The target was SH3 domain-binding glutamic acid-rich-like protein, from Neoptera.

Target sequence: MVIRVYISGISGNKEVKKRQQRVLMILESKNIPCEIIDITEPGKESDKEFMQQNSKPRGDQKHPLPPQIFNDEEYCGDYDDFDMANEVSELEIFLKAESRGTSHPIVSKDGSVGVLANA

Starting nanobody, numbered sequentially: ELQLVESGGGLVQAGGSLTVSCAASGFSISNAAVGWSRQAPGKERELVAAINVPGNINYADTVKGRFTISRDNAKNTLYLQMNSLKPEDTAMYYCAKLRYPNRNDASYWGQGTQVTVSG

All structures and binding effects described here were predicted by computation, not measured.

## Step 1: V53Q+P54M

In the binder's CDR2, V53 made a backbone hydrogen bond with target Q53 and rested against N54, S55 and K56, while P54 touched target P57. According to the prediction, the variant bound far worse than the starting design, which remained the incumbent. No reliable pose emerged, though the longer side chains may have crowded this surface.

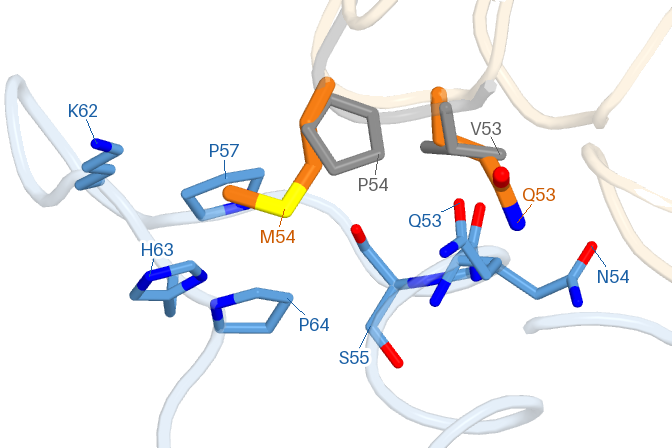
V53Q+P54M overlaid on the earlier pose near target Q53 and P57, with old side chains gray, new ones orange and target residues blue. Here and below, any dashes link polar atoms that lie close in one sampled model; the text goes by what most predictions agree on, which may be fewer bonds.

## Step 2: A32V+N102D

Binder A32 had no steady contact, and N102 hydrogen-bonded to target E49. Incorporating A32V+N102D boosted predicted affinity, and both were kept.

The pose shifted, trading hydrogen bonds to target Q53 and K56 for CDR1 contacts: S28, N31 and V32 met target E74, and N31 paired backbones with target Y75. These gains probably outweighed placing D102 near the similarly charged target E49.

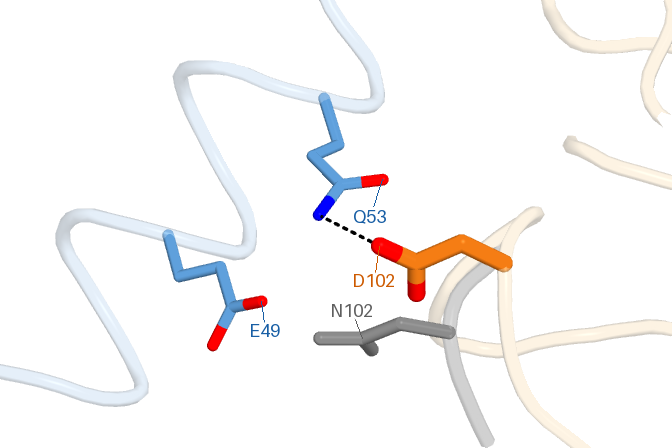
N102D beside target E49 and Q53.

## Step 3: S28T+S107A

Binder S28 had a backbone hydrogen bond to target E74, and S107 hydrogen-bonded to target E73. Modelled engagement was reduced relative to the incumbent. T28 kept its bond, while A107 only grazed E73. The missing hydroxyl may have mattered, but so might threonine's extra bulk.

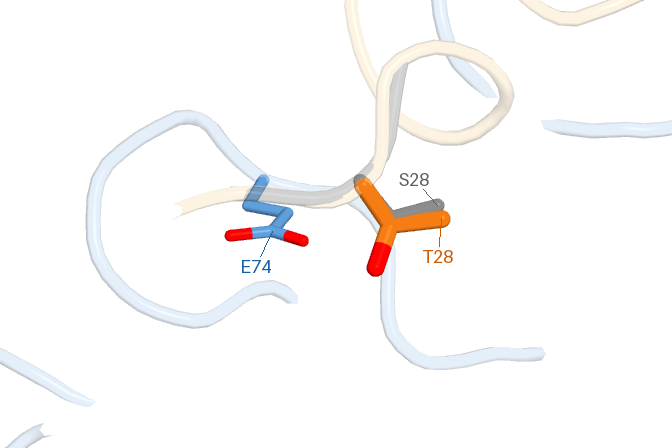
S28T near target E74, with the old binder overlaid on the new pose.

## Step 4: Y100D+S107G

Binder Y100 lay against target E49 and F50 and hydrogen-bonded to the S46 backbone; S107 bonded to target E73. Benchmarked against the incumbent, the variant ranked far lower for predicted binding. It had no dependable pose. Plausibly, aspartate sacrificed aromatic packing while adding negative charge beside E49.

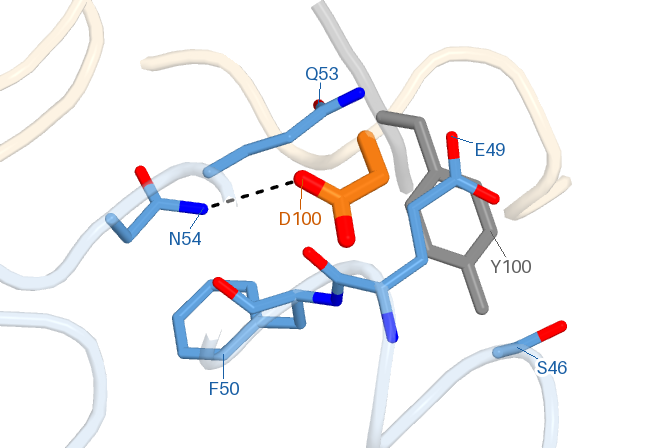
Y100D among target S46, E49 and F50.

## Step 5: P101I+S107A

Binder P101 rested on target Q53, and S107 still bonded to target E73. Predicted binding rose, making this the incumbent.

I101 formed a backbone hydrogen bond to target Q53, which also gained packing from binder N52 and P54, and R99 reached target F50. A107 had no steady contact, so P101I was the likelier contributor, perhaps by supplying the backbone NH that proline lacks.

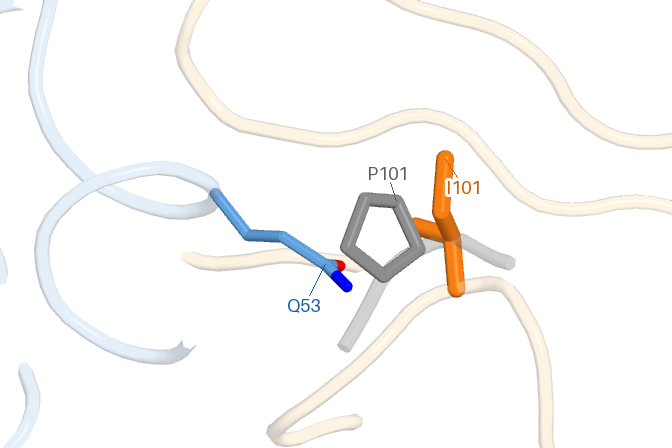
P101I beside target Q53.

## Step 6: S28N+V53H

Binder S28 bonded to target E74, while V53 touched target N54, K56 and Y75. The variant was predicted to bind much like the incumbent and was not kept. N28 preserved the backbone bond, and H53 touched only Y75. New contacts elsewhere, including a salt bridge from binder K97 to target E73, may have offset the lost packing.

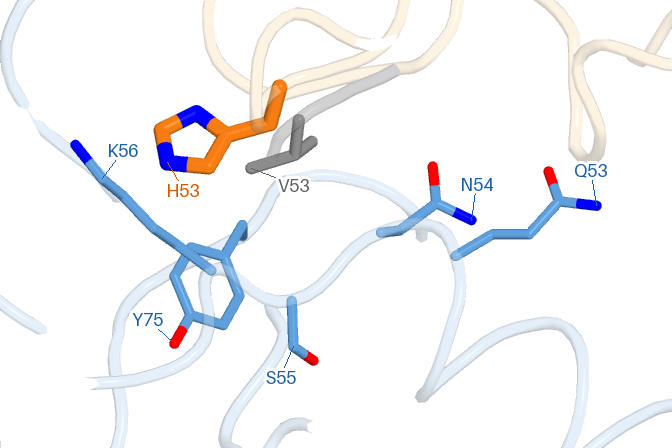
V53H near target N54, K56 and Y75.

## Step 7: F27K+N52S

Binder F27 brushed target E74, and N52 lay against target Q53, hydrogen-bonding to its backbone. Incorporating the pair left predicted affinity about unchanged, so the incumbent stayed.

K27 formed a salt bridge with E74, and S52 kept only the packing. The pose shifted, breaking the bonds from binder S28 and N31 to target E74 and Y75 while making others. Gains and losses apparently cancelled.

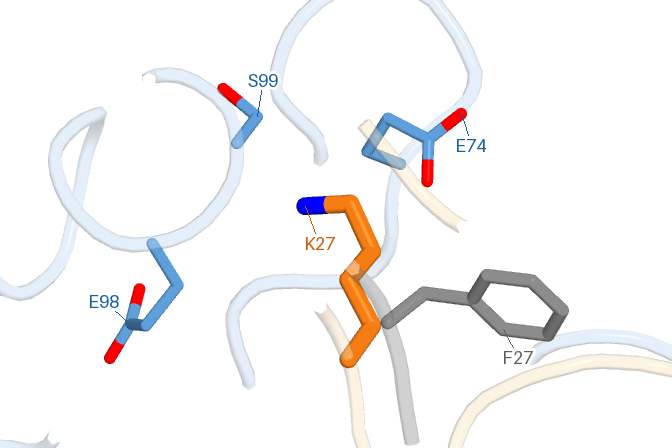
F27K near target E74 and S99, with the old binder overlaid on the new pose.

## Step 8: R99Y+I101R

Binder R99 had a salt bridge to target E73, packing against F50 and a backbone bond to N54; I101 bonded to target Q53. Computed engagement fell far below the incumbent's. With no trustworthy pose to inspect, losing the salt bridge was only a possible cause.

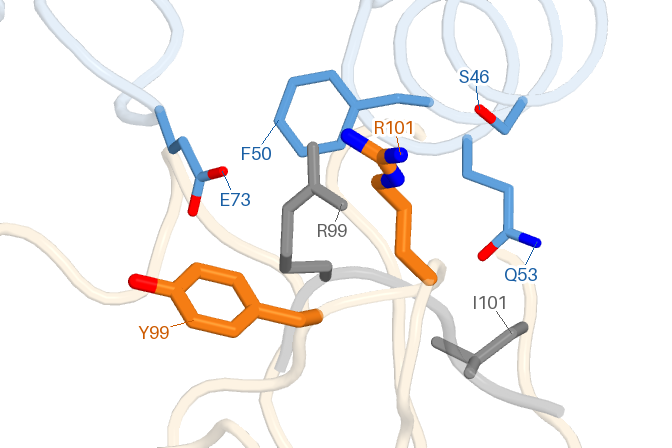
R99Y+I101R overlaid on the earlier pose near target F50, Q53 and E73.

## Step 9: R99Y+I101P

The same binder residues, contacting target F50, Q53, N54 and E73, changed again, with proline returning at 101. Against the incumbent, this variant ranked far lower for predicted binding. Y99 retained only the backbone bond to N54, and P101 touched Q53 without hydrogen-bonding. Both losses could have contributed, since neither replacement offers the missing charge or backbone donor.

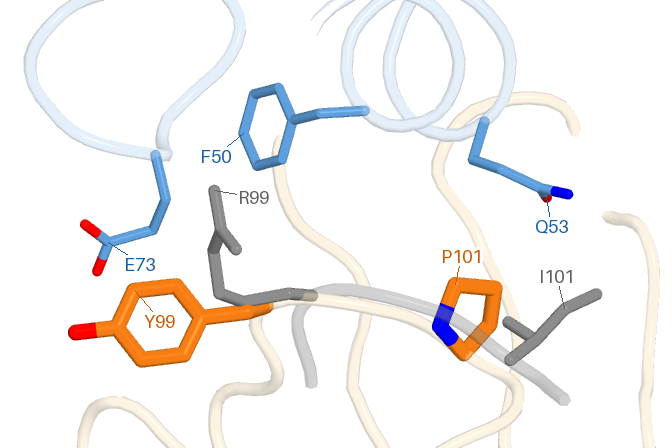
R99Y+I101P beside target F50, Q53 and E73.

## Step 10: A33V

Binder A33 made a backbone hydrogen bond to target N54. Given this lone substitution, predicted binding rose, and it was carried forward.

V33 instead nestled against target Q53, and binder V53 regained its backbone pairing with that residue, although a few other CDR2 contacts went. The slightly larger side chain probably fitted the end of the target helix more snugly.

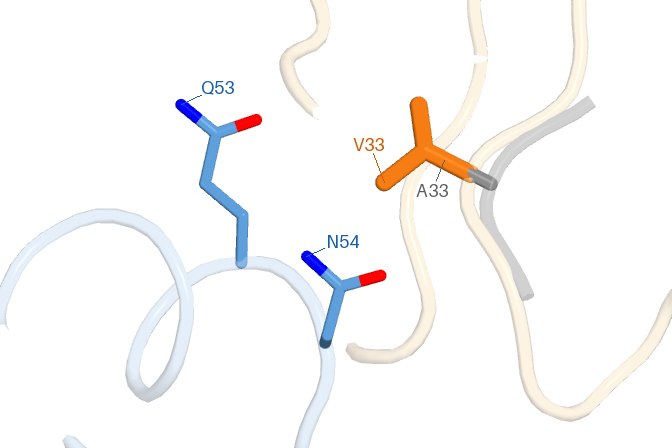
A33V beside target Q53 and N54.

## Step 11: F27H+I101E

Binder F27 hardly reached target E74, and I101 had its backbone bond to target Q53. According to the prediction, the variant bound worse than the incumbent.

H27 hydrogen-bonded to E74 and E101 kept the backbone bond, but a shifted pose pulled binder S28 and N31 off target E74 and Y75. Step 7 had tolerated similar losses, so adding negative charge near an acidic surface may also have counted.

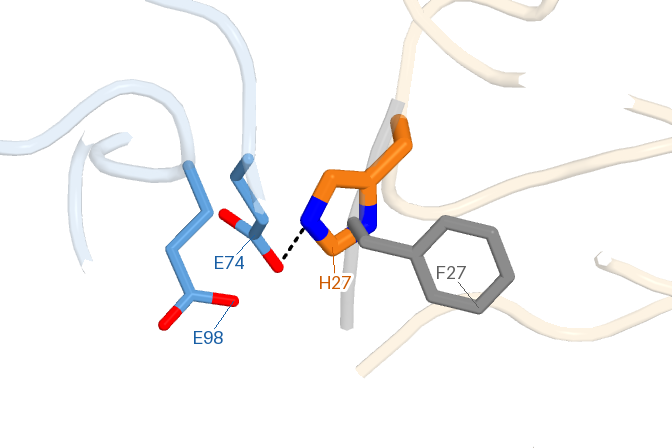
F27H near target E74 and E98.

## Step 12: V53Y+R103Y

Binder V53 ran along target Q53 to K56, and R103 formed a salt bridge with target E49. Incorporating both tyrosines sharply reduced predicted affinity. No convincing pose was found, leaving crowding at 53 and lost charge at 103 as possible reasons.

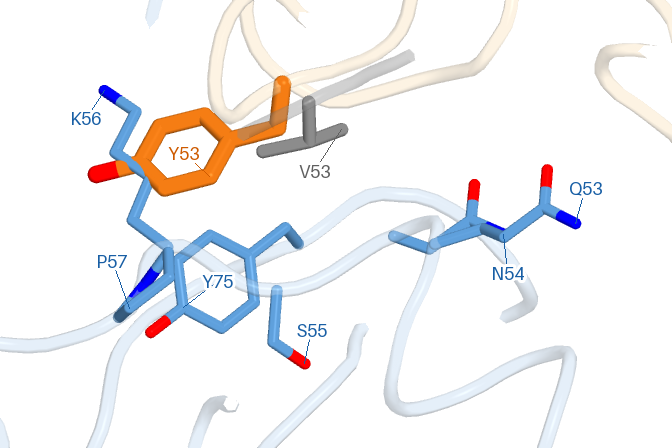
V53Y overlaid on the earlier pose near target Q53, K56 and Y75.

## Step 13: N31S+Y100F

Binder N31 touched target E74 and Y75, while Y100 lay along the target helix, bonded to the S46 backbone. Modelled engagement was weaker than the incumbent's. S31 kept the backbone pairing with Y75 but lost the packing; F100 kept the packing but, lacking a hydroxyl, lost the bond. Either loss could explain the decline.

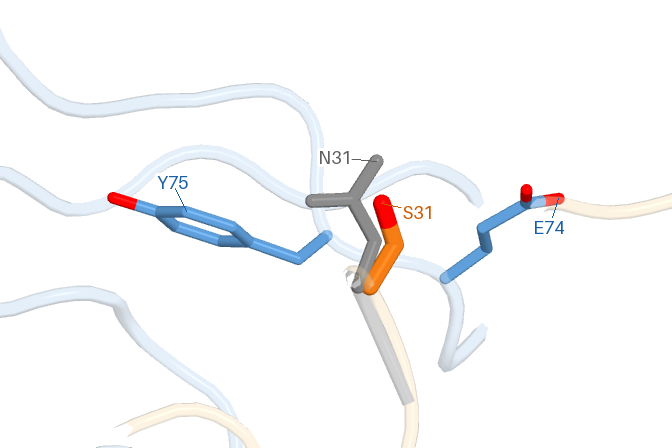
N31S near target E74 and Y75, with the old binder overlaid on the new pose.

## Step 14: S28T+R103P

Binder S28 bonded to target E74, and R103 paired with target E49. The variant ranked far below the incumbent for predicted binding. T28 preserved its bond, but P103 made no lasting contact. The lost salt bridge was the likelier cause, perhaps compounded by proline reshaping CDR3.

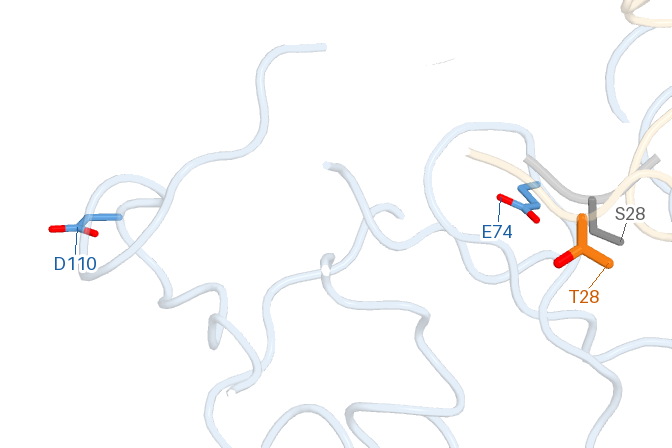
S28T near target E74 and D110.

## Step 15: V32Y+I101W

Binder V32 touched target E74, and I101 bonded to target Q53. With these substitutions, predicted binding dropped. Both rings touched the same partners, but the backbone bonds from binder positions 28, 31 and 101 disappeared, suggesting that the added bulk displaced the loops.

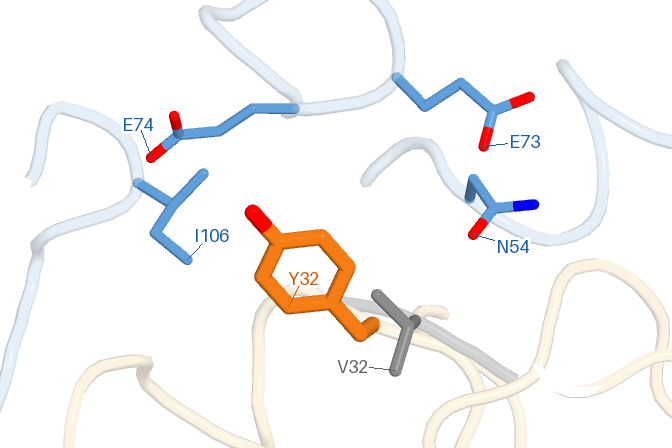
V32Y near target N54, E73 and E74.

## Step 16: S28Q+R99G

Binder S28 bonded to target E74, while R99 engaged target F50, N54 and E73. The variant was predicted to bind worse than the incumbent. Both backbone bonds survived, so the likely cost was arginine's packing and salt bridge, which glycine cannot supply.

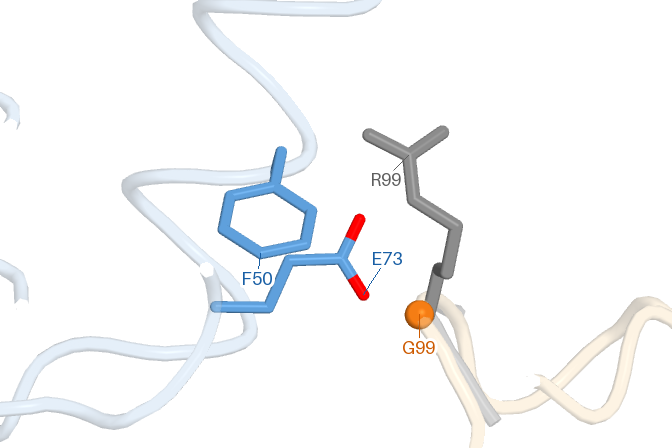
R99G beside target F50 and E73.

## The resulting design

The best design came from step 10 and carried A32V+A33V+P101I+N102D+S107A. It was predicted to bind far better than the start, with a confidently modelled interface.

Final sequence: ELQLVESGGGLVQAGGSLTVSCAASGFSISNVVVGWSRQAPGKERELVAAINVPGNINYADTVKGRFTISRDNAKNTLYLQMNSLKPEDTAMYYCAKLRYIDRNDAAYWGQGTQVTVSG

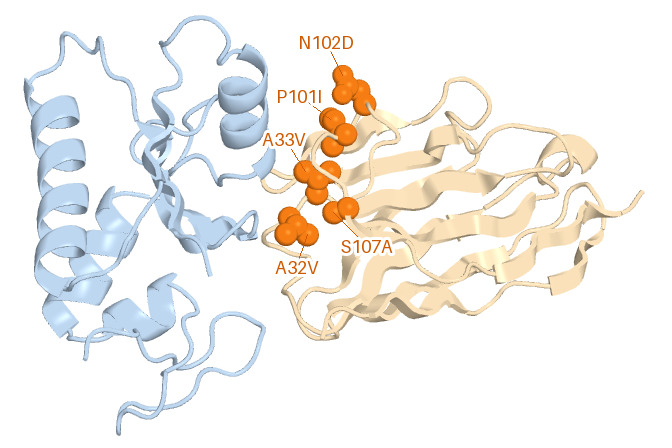
The final complex, with the target pale blue, the binder pale orange and side chains that differ from the start as orange spheres.

## What this target wants

The predictions favored a CDR3 that met the target's acidic residues with arginines, R99 for target E73 and R103 for target E49. Between them, Y100 offered the helix both a ring and a hydroxyl, and I101 made a backbone bond to target Q53.

Elsewhere, they favored compact side chains: binder V32 against target E74, V33 against target Q53, and V53 along target N54 to K56. Binder S28 and N31 held the target strand at E74 and Y75, with the bond at 28 surviving every side chain tried there.

The predictions argued against removing either arginine, replacing Y100, or adding large rings at binder positions 32 and 101 together. New polar contacts from binder position 27 came with a shifted pose and no net gain. Only A33V was tested alone, so the other preferences remained inferences from paired substitutions.